Scientist: This site mixes greasy helical surface with exposed strand backbone and charged side chains. How does a minibinder cover the first while satisfying the rest?

The target is an antibiotic biosynthesis monooxygenase from Chloroflexota: MTVTRIGETQAKPETANSLRNFLLSIIPMIKSSQGCESVILYQSHDDPTKFTMIEVWDNIESHQASVKNIPPEMLTEIRPLLASAPTGGYYTGVDQP

The binder starts as: SLSEAFILTEEQAEFLRKNPEDYLWGMFGFFGAPVSDELIIEVYEYLKEKFPELAEEIKEILKEIAEEYGLEGAKEYLSQ

Computed backbone of the complex, before any changes:
């Protein structure tokens, strides 16, 4: 059964374009990770500094393993772009009427 | 077991040594969820063993991260 990861990030007002570009730049690496089924990035319409990344993974362990494939310089690059600590969680589908 | 995101390669270890605050905040910022008492404590114990020369600095940074995420168990553990 797959899991959906929903992660939220928020840029400072002056770094919104930089954060968008950073998140776009890592999507191919995330998509190529073992167990990744899809990755979609959204920018909030109401607050353009806010971004939501929605990822579908085969399981939680696959997502956790994928982070270590990110080059360490990219990990240090994201922090100055953020206004606050990112949040996120794992979700499973609920049957809809 | 320890989250695979925090088992470091030599390249990651080099960046941690040079920029521990930015590296650790970047890892937790990017990894994002679920950040828990257990994860922070496991990361601390792993990094303390692998980088004893940085252990005190790493502890202080992880306390700041625990504070930001409201993780009282981790904060208390790291205050020993």
């Amino acid at each position: 059964m797959t899991v959906t990861r929903i992660g939220e990030t928020q840029a400072k007002p002056e770094t919104a374009n930089s954060l968008r570009n950073f998140l776009l730049s890592i999507i191919p690496m995330i998509k190529s990770s073992q167990g990744c089924e899809s990755v979609i990035l959204y920018q909030s319409h109401d607050d353009p500094t806010k971004f939501t990344m929605i990822e579908v993974w085969d399981n939680i362990e696959s997502h956790q393993a994928s982070v270590k494939n990110i080059p360490p310089e990219m990990l240090t690059e994201i922090r100055p772009l953020l206004a606050s600590a990112p949040t996120g969680g794992y979700y499973t589908g609920v049957d809809q009427p | 077991s320890l989250s695979e995101a925090f088992i470091l390669t030599e390249e990651q270890a080099e960046f941690l040594r040079k920029n521990p605050e930015d590296y650790l905040w970047g890892m937790f910022g990017f990894f994002g969820a679920p950040v828990s008492d257990e994860l922070i404590i496991e990361v601390y114990e792993y990094l303390k063993e692998k980088f004893p020369e940085l252990a005190e600095e790493i502890k202080e940074i992880l306390k700041e991260i625990a504070e930001e995420y409201g993780l009282e168990g981790a904060k208390e553990y790291l205050s020993q």

Colleague: We can compare candidates with the baseline, the best design so far. Swaps are always in the binder, and the residues they touch are the target's. All structures and binding effects here are predictions, not measurements.

Scientist: What about Q12E, F15L and Y69N?

Colleague: Q12 hydrogen-bonds to K68's backbone, F15 lies against P72 and E73, and Y69 covers A85 while bonding to P86's backbone. The candidate scores far below the baseline, with no reliable pose. Losing two rings and an amide donor may cost too much.

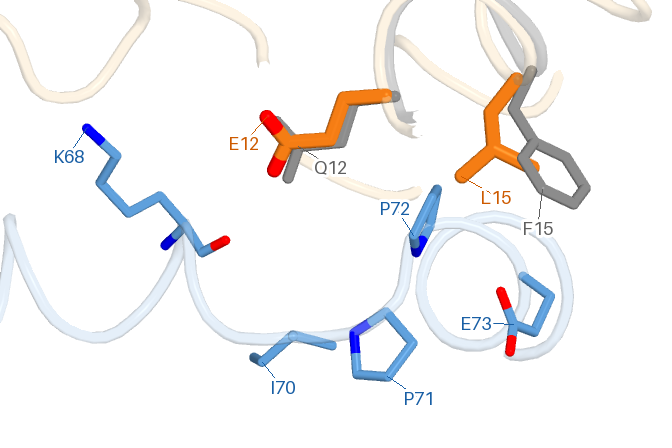
F15L and Q12E near target K68, P72 and E73, with old side chains gray, new ones orange and the target blue. The close-ups each come from a single predicted structure, whose polar contacts are dashed; only those that persist from model to model count as bonds in the text.

Scientist: And G26E, F30Y and A33G?

Colleague: G26 grazes L75, F30 nestles among target I26, I70, L75 and I78, and A33 skims G88 to Y90. This scores far lower, and its placement is uncertain. That greasy patch may resist a charge or a hydroxyl.

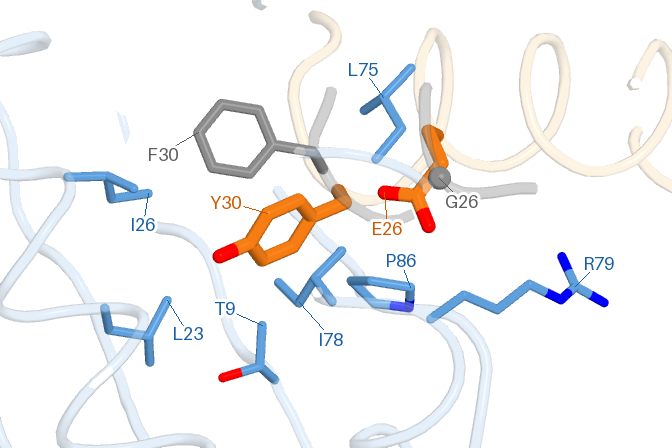
F30Y and G26E near target I26, L75 and I78.

Scientist: Suppose F30Y comes with A33I and P34E?

Colleague: That also replaces P34, which rests on Y90. The set is predicted to destabilize the complex, leaving no dependable pose. F30Y is again a suspect, but is never tested alone.

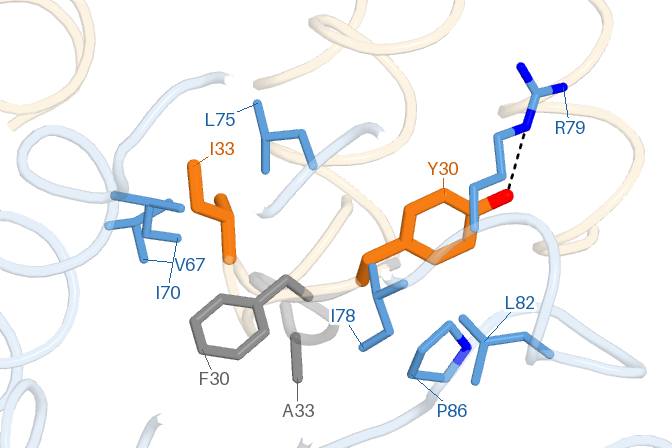
F30Y and A33I with target V67, I70 and L75.

Scientist: How about Q12E and Y69N with Y23V, where Y23 leans on L75?

Colleague: It scores far below the baseline, without a clear docking. Q12E and Y69N each remove a hydrogen bond's likely donor, which could matter in both candidates sharing them.

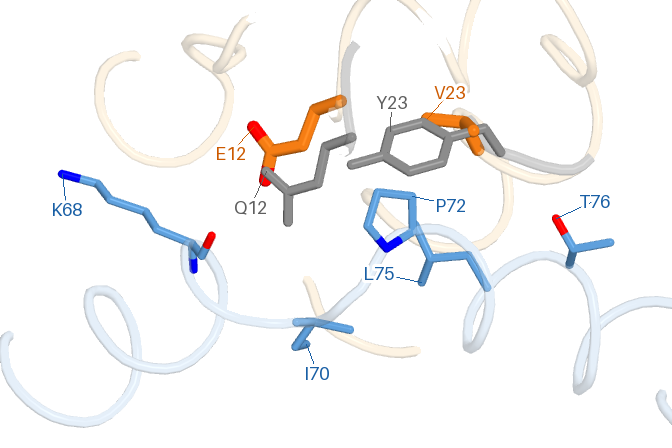
Q12E and Y23V near target K68 and L75.

Scientist: G29R, A33V and E68V?

Colleague: G29 just reaches P86, A33 skims the strand, and E68 sits against A85. The candidate scores far lower and has no settled position. Arginine may simply not fit where glycine does.

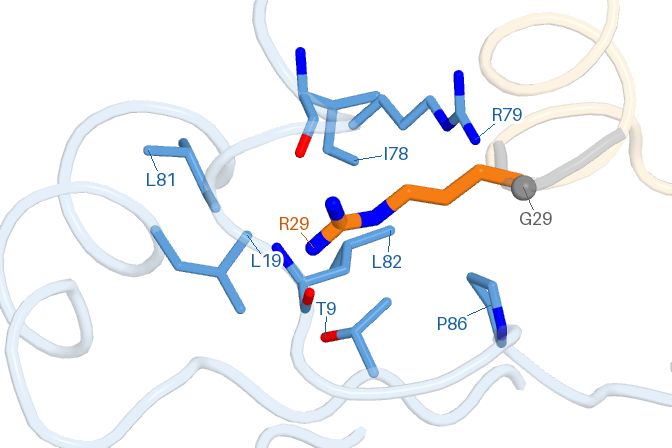
G29R near target I78, R79 and P86.

Scientist: What of E11R, A33K and Y69I?

Colleague: E11 touches P72 near the like-charged E73, while A33 and Y69 keep their original contacts. Together the swaps are predicted to destabilize the complex greatly, and the pose is unresolved. Any relief near E73 may be outweighed by losing tyrosine or bringing lysine toward target R5.

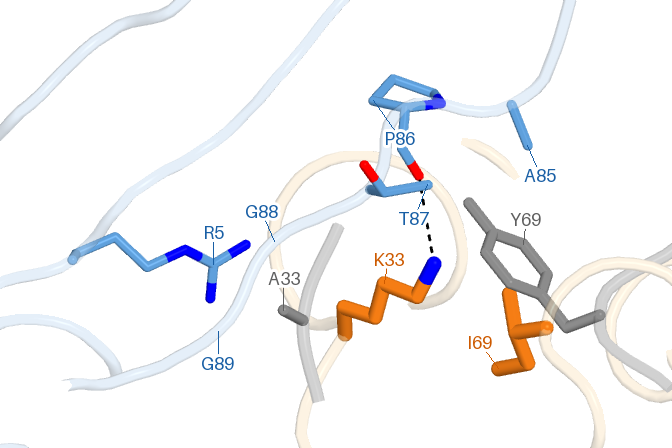
A33K and Y69I near target R5, A85 and P86.

Scientist: Then W25Y, P34D and Y69F?

Colleague: W25 lies on R79, P34 on Y90, and Y69 on A85. This scores below the baseline, with no trustworthy arrangement. Phenylalanine cannot make the bond to P86, though the other swaps cloud the cause.

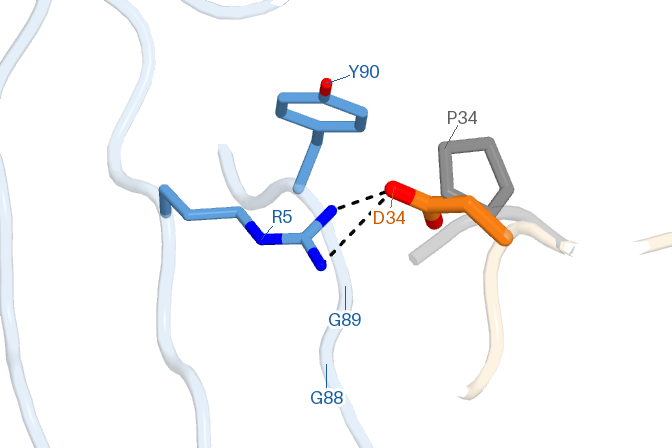
P34D near target R5 and Y90.

Scientist: And E14K, A33D and P34D?

Colleague: E14 has no steady partner, A33 skims the strand, and P34 rests on Y90. This candidate scores above the baseline and replaces it. D33 packs against T87 and pairs backbones with G88, while D34 keeps Y90 and forms a salt bridge with R5. K14 still has no partner. Binder L2 gains Q64 and F30 gains H63, though A5 loses V67 and F30 loses target I26. The acidic loop probably suits the nearby arginine, but P34D evidently isn't enough in every combination.

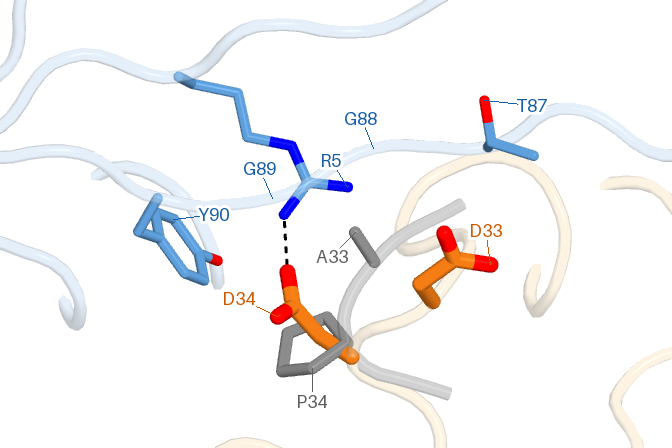
A33D and P34D with target R5, T87, G88 and Y90.

Scientist: From there, L2E, D33P and L54G?

Colleague: L2 contacts Q64, D33 holds T87 and G88, and L54 makes no lasting contact. The predicted effect is destabilizing, and the pose shifts. E2 still touches Q64, but P33 loses the G88 bond, plausibly because proline lacks a backbone NH. Glycine may also loosen the binder's helix.

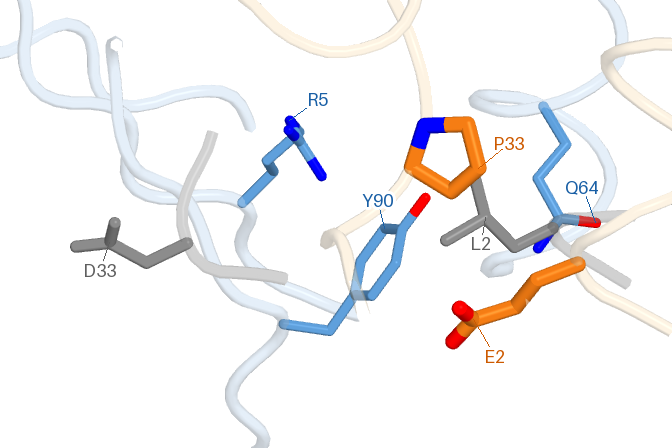
D33P and L2E near target R5, Q64 and Y90.

Scientist: What about F15L, E21D and D33I?

Colleague: F15 covers P72 and E73, E21 forms a salt bridge with R79, and D33 grips the strand. It scores far lower, with no credible pose. Several anchors change at once, so the blame is unclear.

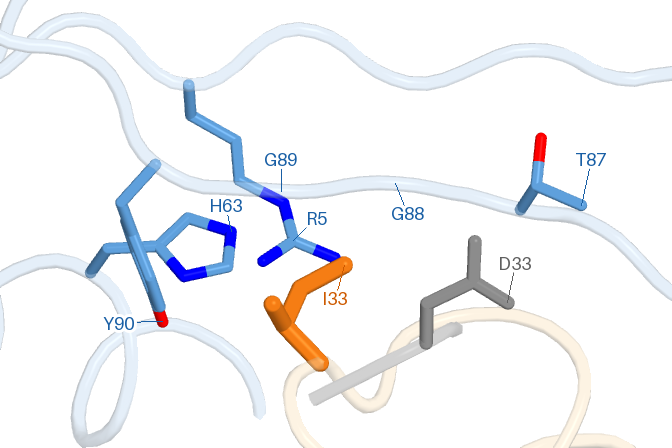
D33I near target T87, G88 and G89.

Scientist: And E21D with F30L and F31M?

Colleague: Besides E21's bridge, that alters two rings: F30 on H63, V67 and I70, and F31 on H63, Q64 and V67. The candidate falls below the baseline. L30 and M31 keep their backbone bonds to R5, but L30 loses H63, M31 loses its packing, and D21 scarcely reaches R79. Reach and aromatic bulk both seem useful.

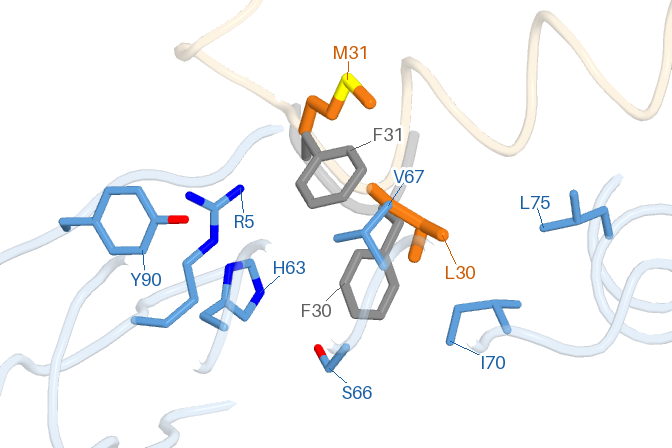
F30L and F31M with target R5, H63, V67 and I70.

Scientist: E21W, E68M and Y69D?

Colleague: E21 pairs with R79, and E68 and Y69 cover A85. These swaps are predicted to destabilize the complex severely, and no firm pose emerges. Tryptophan cannot form the salt bridge, and aspartate likely cannot replace tyrosine's ring.

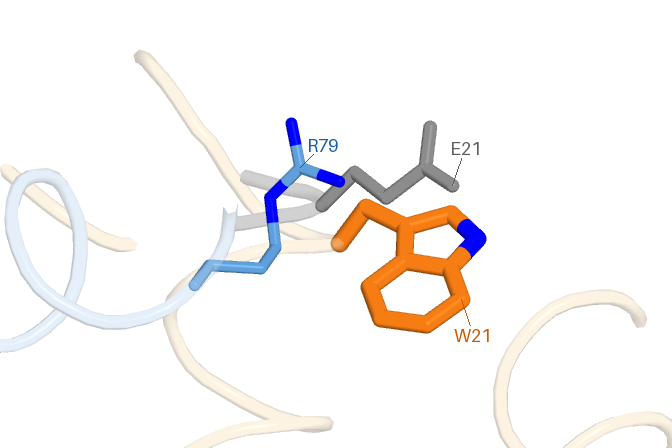
E21W beside target R79.

Scientist: How do E11K and A55E fare?

Colleague: E11 touches P72 near E73, and A55 has no regular target contact. The pair is predicted to stabilize the complex and becomes the baseline. K11 keeps P72 without the like-charge repulsion, the likeliest explanation, although E55, still without a partner, could contribute indirectly.

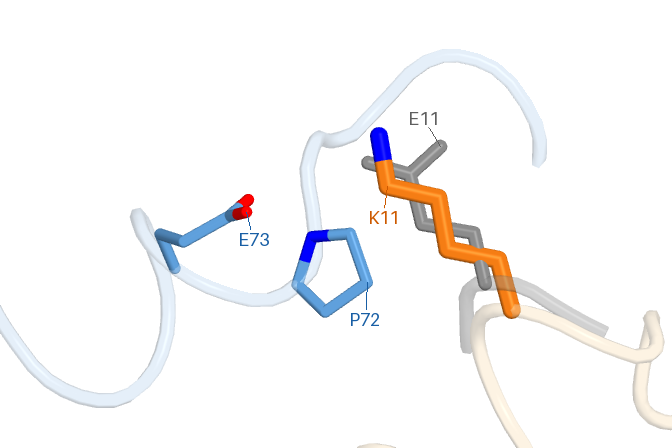
E11K beside target P72 and E73.

Scientist: L2Q and F30A?

Colleague: L2 rests on Q64, and F30 on H63, V67 and I70. This scores far below the baseline, with the docking in doubt. Alanine probably leaves a hollow where the ring sits.

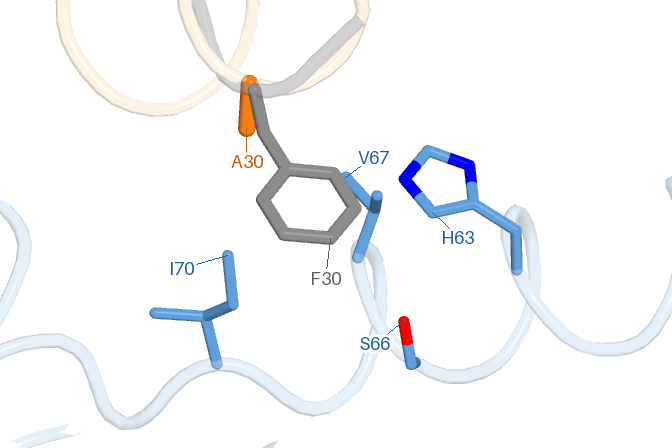
F30A near target H63, V67 and I70.

Scientist: What about E4K, Y23L and E53D?

Colleague: E4 brushes K68, Y23 leans on L75, and E53 has no stable contact. The candidate scores higher, so all three carry forward. K4 still brushes K68, L23 only grazes L75, D53 has no partner, and binder T9 gains K68. These contacts don't readily explain the gain.

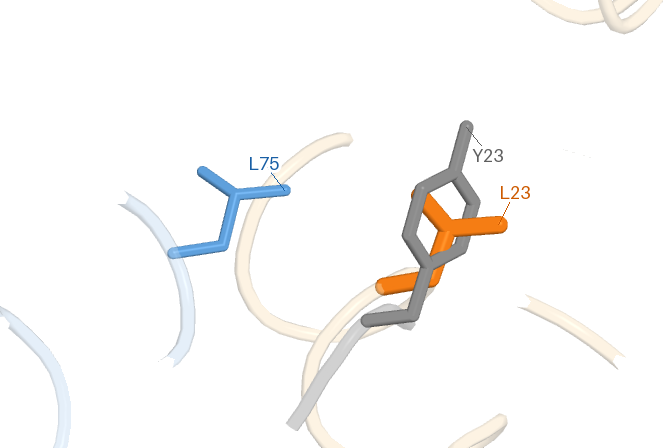
Y23L beside target L75.

Scientist: Then K4E, E21K and D33I?

Colleague: K4 brushes K68, E21 bridges to R79, and D33 bonds to G88. The score drops far below the baseline. E4 gains a backbone bond to K68, but K21 puts positive charge beside R79, and I33 packs on G88 and G89 without hydrogen bonds. Repulsion and lost bonding probably outweigh the new contacts.

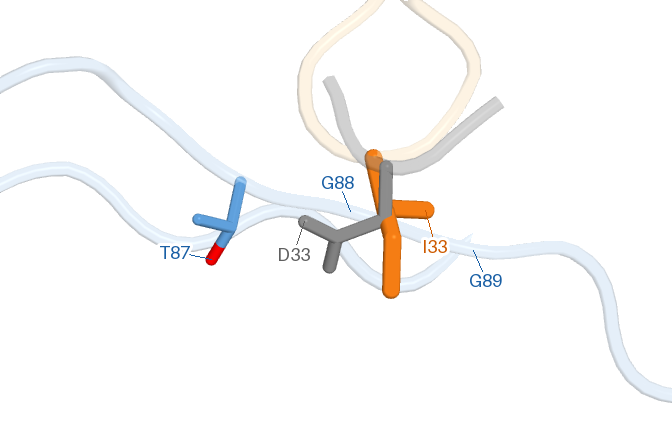
D33I with target T87, G88 and G89.

Scientist: A5H, I7L and Y69H?

Colleague: A5 lightly touches Q64, V67 and K68, I7's backbone bonds to K68, and Y69 bonds to P86. This scores far lower and cannot be placed with confidence. Histidine may crowd position 5 or fall short at 69.

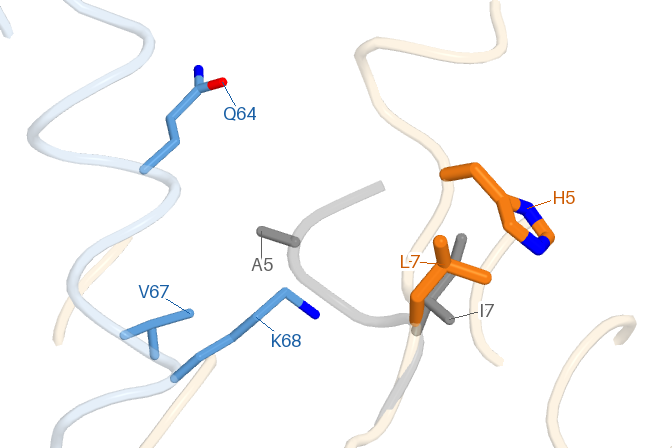
A5H and I7L near target Q64, V67 and K68.

Scientist: And L23I, G26A and E68L?

Colleague: L23 and G26 graze L75, while E68 packs on A85 and bonds to its backbone. The prediction is a large destabilization. I23 gains P72 and T76, and A26 packs on L75, but L68 loses the A85 bond. Binder D22 also loses its bond to T76, D33 one to G88, and M27 its contact with V67. Added bulk may be prying the interface apart.

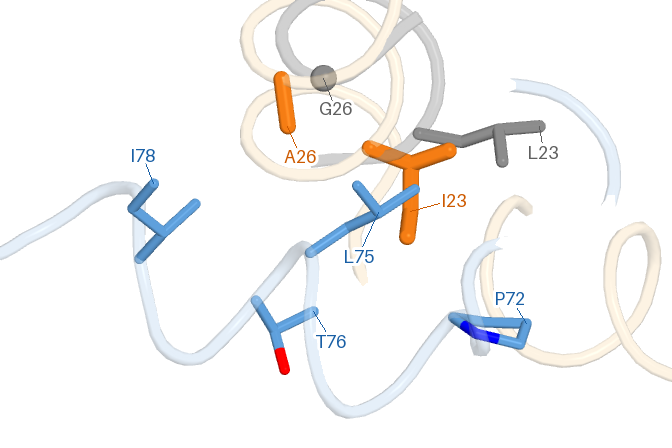
L23I and G26A with target P72, L75 and T76.

Scientist: Which design is best overall?

Colleague: The one carrying E4K, E11K, E14K, Y23L, A33D, P34D, E53D and A55E. It scores far above the start, with a confidently predicted interface.

Its sequence is: SLSKAFILTEKQAKFLRKNPEDLLWGMFGFFGDDVSDELIIEVYEYLKEKFPDLEEEIKEILKEIAEEYGLEGAKEYLSQ

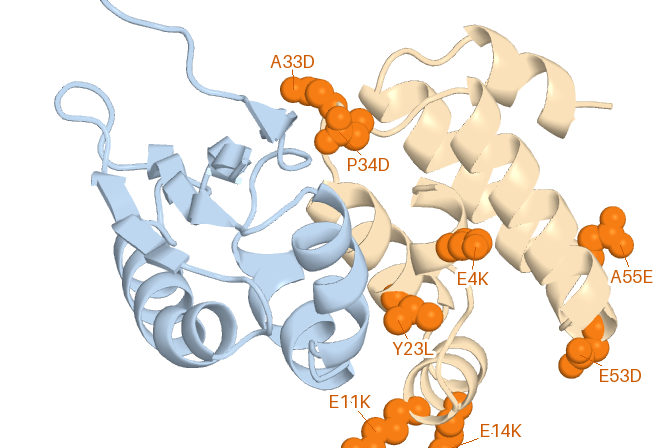
The final complex, target pale blue and binder pale orange, with changed side chains as orange spheres.

Scientist: So what does this target want?

Colleague: The predictions favor phenylalanines at binder 30 and 31 against target H63 and V67, with their backbones bonded to R5. They favor aspartates at 33 and 34, bonding to G88 and pairing with R5. Target R79 suits the acids E21 and D22 alongside W25. Binder F15 and K11 suit P72, while E68 and Y69 satisfy the backbone at A85 and P86.

Since swaps come in groups, individual roles are inferred. Still, the predictions argue against shrinking the central rings, replacing Y69, adding bulk at G26 or G29, trading D33 for a nonpolar residue, or placing like charges beside R79 and E73.